Mutating a minibinder against a DUF2059 protein

A tryptophan sits among the helices of the binding site on the target, a DUF2059 domain-containing protein from Rhodanobacteraceae. The starting design, a 65-residue minibinder, lays two helices across this site. All structures and binding outcomes here are computed predictions, and none comes from an assay.

Target sequence: MIVMAATLLAAGAAQAGPYTDDLSKCLVGKSTMDDHLVLVQWIYAALSRNPAVASMGTVSDSQVDQANQRMAELFMRLLTVTCKDQAKLALKYEGDFAMQQSFEQLGNVAGRDMFASPDVQKGMSGLAKYIDPTMMMELKSP

Starting binder sequence: SIEEFAALFGRFYGKAMRILWDAFKAAKRGEFDPDKVERDMDRVIDEFLREFLELLLKEAERERR

Predicted structure:
Amino acid sequence: MIVMAATLLAAGAAQAGPYTDDLSKCLVGKSTMDDHLVLVQWIYAALSRNPAVASMGTVSDSQVDQANQRMAELFMRLLTVTCKDQAKLALKYEGDFAMQQSFEQLGNVAGRDMFASPDVQKGMSGLAKYIDPTMMMELKSP
Amino acid sequence: SIEEFAALFGRFYGKAMRILWDAFKAAKRGEFDPDKVERDMDRVIDEFLREFLELLLKEAERERR
């Protein structure tokens, strides 16, 4: 009976396949809080290059370079040491999109850790006192 | 919500790592273009900033109630 394999191929086209899912689970399960900090510091350093915010902080060129270095080291360790087998299988059977999908899951976890911080939530919530509700009501009016 | 911010971070890291992976493969073919990587990364960062600001405004409006 050779009938079973063809129907499964059609069902999996739009979502992460089983190999990418295994890679995602490895990335999330084997990464540490320090690894998540590397991700968060990297996006902060990247955002600090934007001219709109550059005058607000003092992120030096050397700090940006260090964040880049640590991120590259984390990326390579996760793919070539920690989750090497899962990465090889996901790339072989499910292609390069596995990199995007698997790191999306890791980024989700790191982002969740960051935005669960009371200090971060407090910092972001200060915007509310400067939002004019009259202007928001006008945007909704025809 | 925390879930919406986490999803936004996930999309950013996924796209950023795909850019790096594609650049790594291009480098193995002798076709590495660091200016293209920088442009692609800048586009992803700008997209993230826009979506982040939109989400902040949505959360700030919710908190005023």

Each variant mutates the best binder so far, the incumbent, and is compared with it.

The first variant carries M17A in helix 1, and its predicted affinity rises above that of the starting design. M17 lies against target W42, M71, F75 and F103, while alanine reaches only F103. Binder F24 gains target M76, and binder R18 loses target Q100. The smaller side chain may let the helix settle more comfortably. M17A is carried forward.

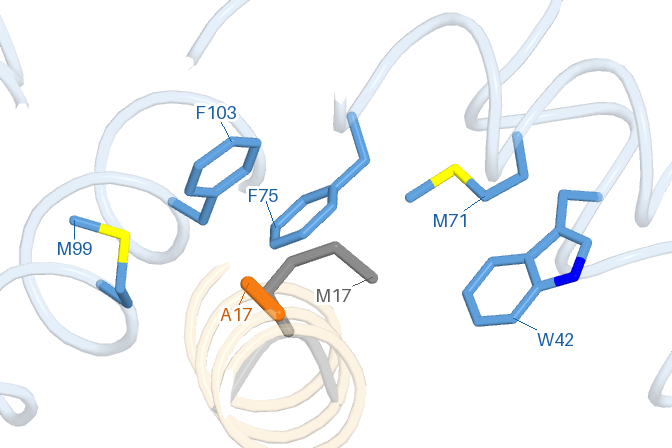
M17A beside target W42, M71, F75 and F103, with the old side chain gray, the new one orange and target residues blue. The close-ups each come from a single predicted structure, whose polar contacts are dashed; only those that persist from model to model count as bonds in the text.

With Y13R in helix 1, the modelled interaction suffers badly. The tyrosine touches target L39, W42 and G107 and hydrogen-bonds to the L39 backbone. With arginine, the binder cannot be placed reliably, plausibly because this nonpolar patch offers a buried charge no partner. Y13 stays.

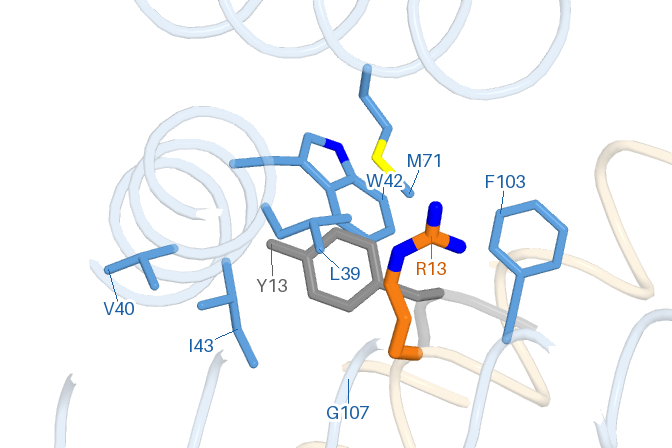
Y13R among target L39, W42, I43 and G107.

F5Y, Y13I and L20M in helix 1, with F32L in the loop, improve predicted binding. Y5 keeps target F115 and M124. I13 gives up the backbone hydrogen bond but adds target F103, and M20 reaches target M71 as well as F75. Position 32 makes no lasting contact either way. Binder F9 trades target F115 for G107 and A110, and binder R11 meets target E104. Broader nonpolar packing may explain the gain, though no single mutation can be credited. All four enter the incumbent.

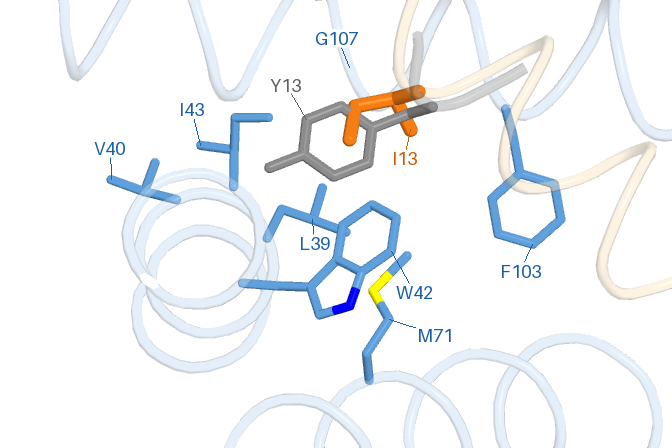
Y13I among target L39, W42, F103 and G107.

For the variant with F9G, G14H and W21R in helix 1 and L57A in helix 2, predicted affinity sinks far below the incumbent's. No dependable binding arrangement emerges. In the incumbent, F9 nestles among target residues including L39, I43 and M114, G14 grazes the target helix around F103, W21 covers target F75, L79, L91, D96 and M99, and L57 meets target I131 and M136. Losing so much hydrophobic surface probably hurts, but the effects cannot be separated. None is kept.

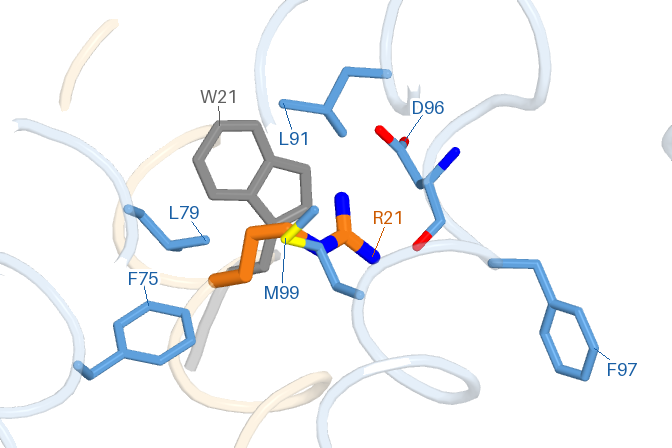
W21R, laid onto the earlier design's pose, near target F75, L79, L91, D96 and M99.

With G30P in the binder's loop, the computed interaction suffers heavily. Neither residue stays in touch with the target, and the only loss is between binder L57 and target I131, so the contacts do not explain so large a drop. Proline may forbid a turn geometry that glycine allows. G30 stays.

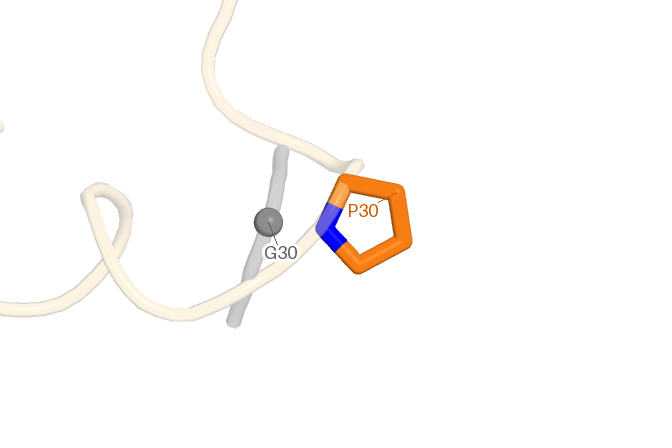
G30P in the binder's loop, with no target residue close enough to draw.

M41L in helix 2 has essentially no effect on predicted binding. Both side chains rest against target W42, whose ring seems to accept either nonpolar partner. The incumbent keeps M41.

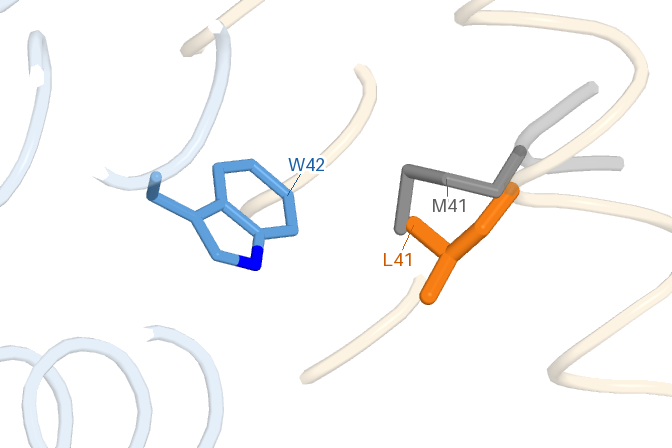
M41L next to target W42.

The L57I variant's expected affinity stays about level with the incumbent's. On helix 2, isoleucine holds target M136 but lets go of I131, which suggests that the I131 contact matters little by itself. L57 is retained.

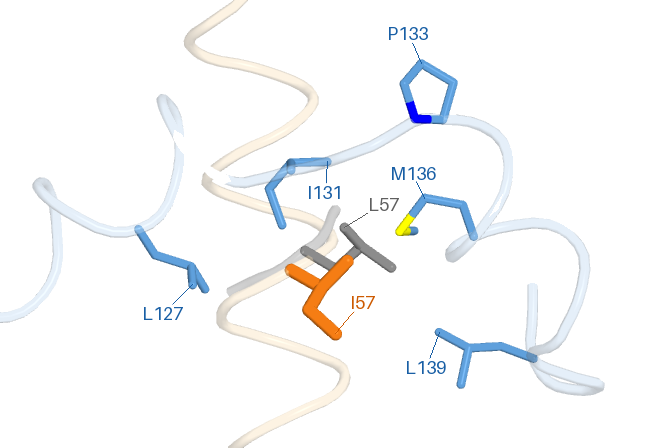
L57I near target L127, I131 and M136.

With R11K in helix 1, the modelled interaction is largely unaffected. Arginine lies against target E104, which the shorter lysine only brushes. Binder I2 also loses target R112, and binder L57 loses target I131. These contacts appear dispensable, at least while position 11 stays positive. R11 remains.

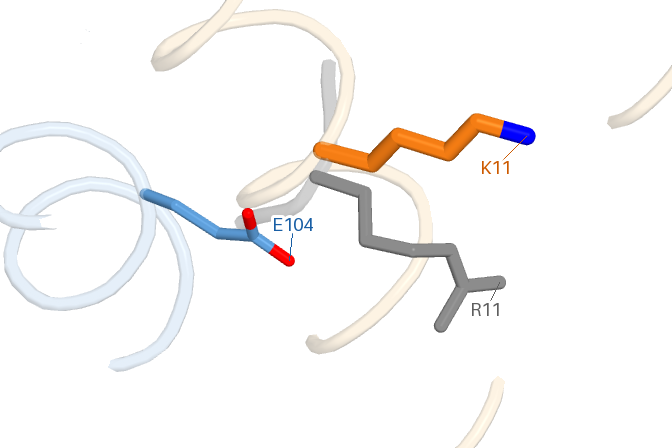
R11K next to target E104.

K25D in helix 1 weakens predicted binding. Lysine forms a salt bridge with target D96, whereas aspartate sets one negative charge near another. Binder D22 is already close to D96, so the mutation likely swaps an attraction for further repulsion. K25 stays.

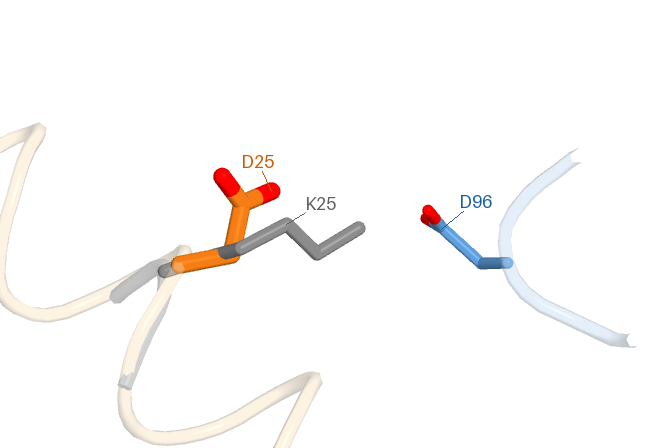
K25D next to target D96.

The Y5F variant restores the original helix 1 residue, and its predicted affinity roughly matches the incumbent's. Either ring sits against target F115 and M124. The hydroxyl seems to add little, so the earlier joint gain probably owes more to the mutations that accompany F5Y. The incumbent keeps Y5.

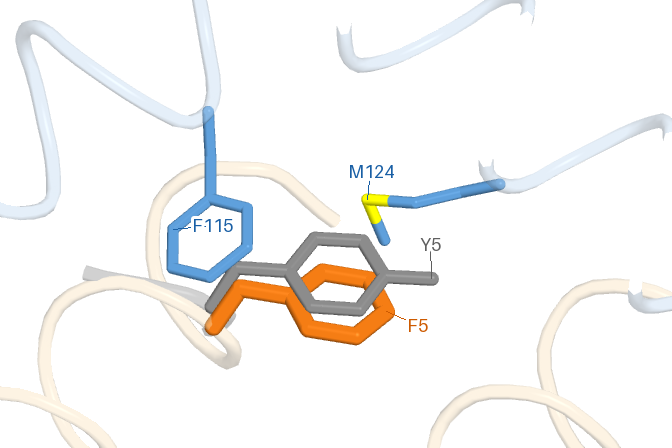
Y5F beside target F115 and M124.

With E54Q in helix 2, the computed interaction is about unchanged. Glutamate has no persistent partner on the target, and glutamine merely skims target M136 and K140. This position looks too peripheral for the lost charge to matter. E54 remains.

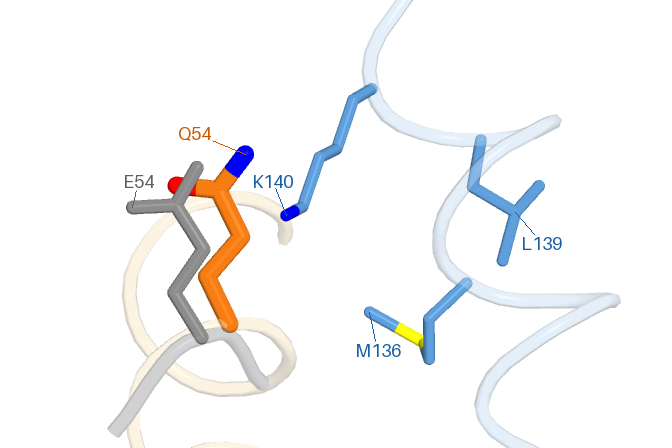
E54Q near target M136, L139 and K140.

G14A in helix 1 sharply weakens predicted binding. Glycine lightly touches target M99, Q100, F103 and E104. Alanine presses on Q100 and E104, and binder R11 loses its contact with E104. The helices seem to approach so closely here that even a methyl group wedges them apart. G14 stays.

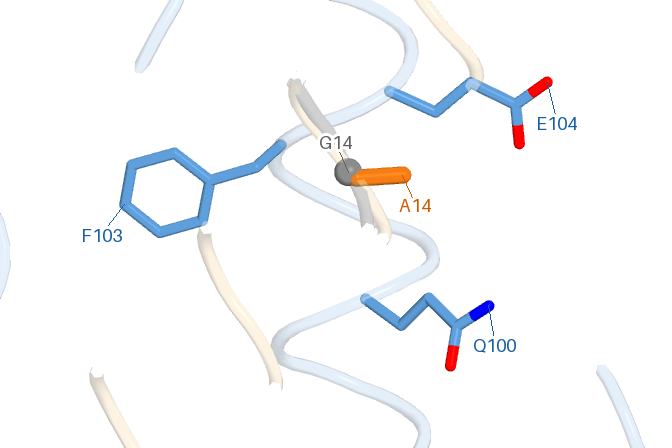
G14A facing target Q100, F103 and E104.

The W21Q variant's predicted affinity falls far below the incumbent's. On helix 1, glutamine preserves the hydrogen bond to target D96 and the contact with M99, but no longer reaches F75, L79 or L91. Binder F24 picks up target F75 without making up the difference. The tryptophan's value thus appears to lie mainly in its large ring filling a hydrophobic pocket. W21 stays.

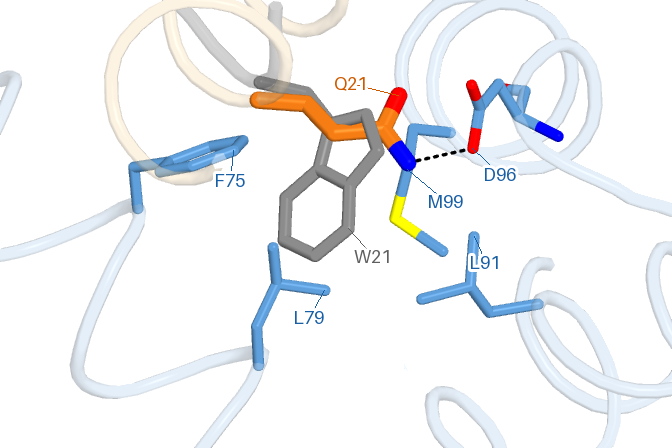
W21Q among target F75, L79, L91, D96 and M99.

With G14T, the modelled interaction suffers severely. Threonine replaces glycine's light, distributed contacts with packing against target Q100 alone. Binder R11 loses target E104, and binder R18 loses target D96. As with alanine, there seems to be no room for a side chain, and glycine is kept.

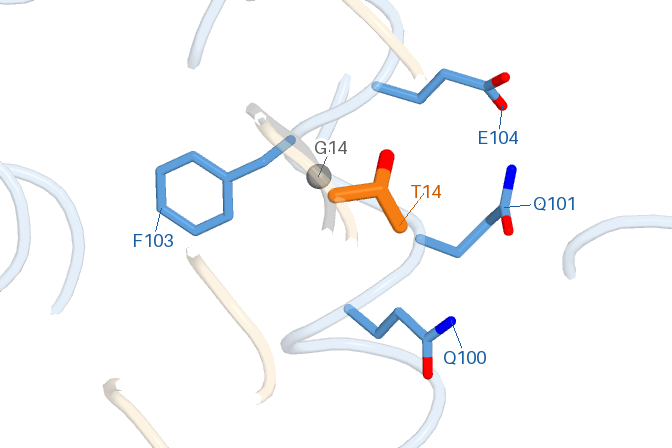
G14T facing target Q100, Q101, F103 and E104.

I2W, Y5W, A6M and G14W, all in helix 1, together greatly weaken predicted binding. In the incumbent, I2 meets target R112, F115 and A116, Y5 meets target F115 and M124, and A6 meets target N108 and R112. The bulkier variant finds no convincing fit. Given the other results at position 14, G14W could be enough to cause this, though the variant does not isolate it. The set is dropped.

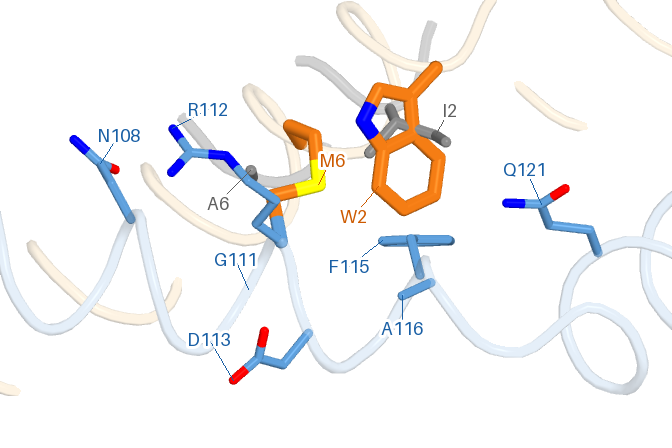
I2W and A6M near target N108, R112, F115 and A116.

For the variant with I2D and E3D in helix 1 and M41H and L57E in helix 2, expected affinity sinks below the incumbent's. D2 exchanges the packing on target R112, F115 and A116 for a hydrogen bond to target Q121. D3 keeps the salt bridge to target R112, H41 stays on target W42, and E57 still meets target I131 and M136, while binder A6 loses target N108. Putting polar groups in place of nonpolar packing is a likely cost, although no one mutation can be blamed. The incumbent stands.

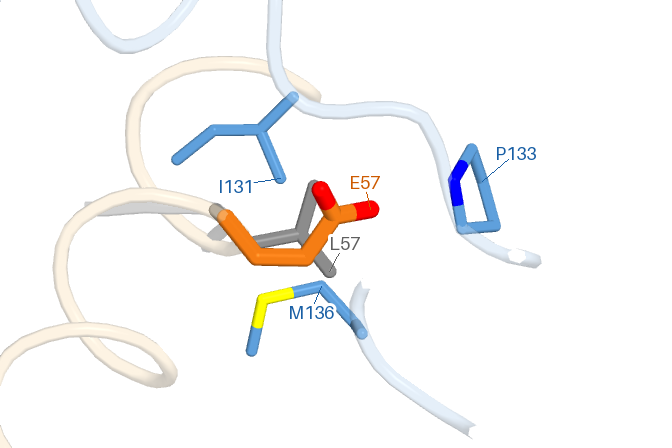
L57E near target I131, P133 and M136.

With E3K, A6L and A17S in helix 1 and E54R in helix 2, the computed interaction suffers greatly. K3 forfeits the salt bridge to target R112. L6 leaves target N108 and lies against G111, R112 and F115, while binder I2 loses target R112 and A116. S17 keeps the contacts that A17 now makes with target F75 and F103, but brings a hydroxyl to those rings, and R54 just grazes target M136. Charge reversal and crowding may together unseat the start of helix 1, though their shares are unknown. None is carried forward.

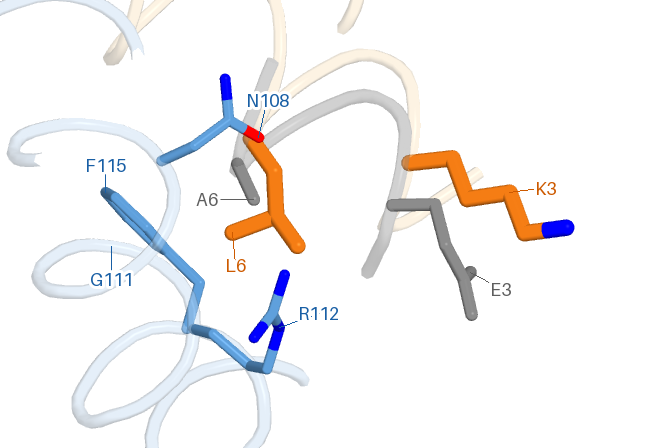
A6L and E3K near target N108, G111, R112 and F115.

The best design overall carries F5Y, Y13I, M17A, L20M and F32L. It is predicted to bind far better than the starting design, and its interface is modelled with confidence.

Final binder sequence: SIEEYAALFGRFIGKAARIMWDAFKAAKRGELDPDKVERDMDRVIDEFLREFLELLLKEAERERR

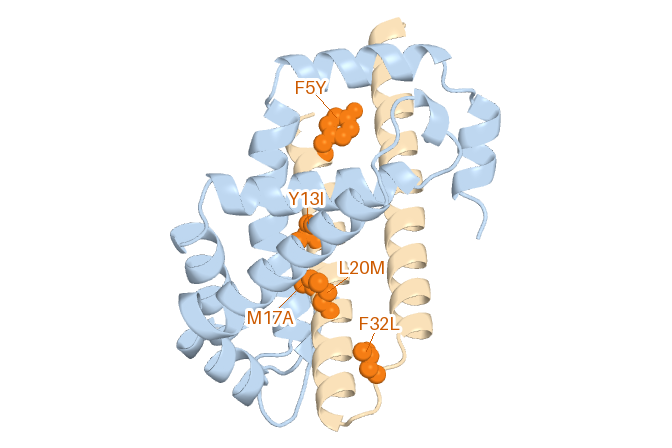
The whole final complex, with the target pale blue, the binder pale orange and side chains that differ from the start as orange spheres.

Against this target, the predictions favor a first helix that combines large hydrophobic side chains with very small ones. Single mutations give the clearest support to tryptophan at binder position 21, in the pocket of target F75, L79, L91 and M99, to glycine at 14, and to alanine over methionine at 17. Contacts and combined mutations also point to binder F9, I13 and M20 as nonpolar partners for the surface around target L39, W42 and M71. At the edges, the predictions favor a positive residue at binder position 25 facing target D96 and, less certainly, an acidic one at 3 facing target R112. Similar side chains are tolerated at binder positions 5, 11, 41 and 57. The changes to avoid are any side chain at 14, arginine at 13, loss of the ring at 21, a negative charge at 25 and proline at loop position 30.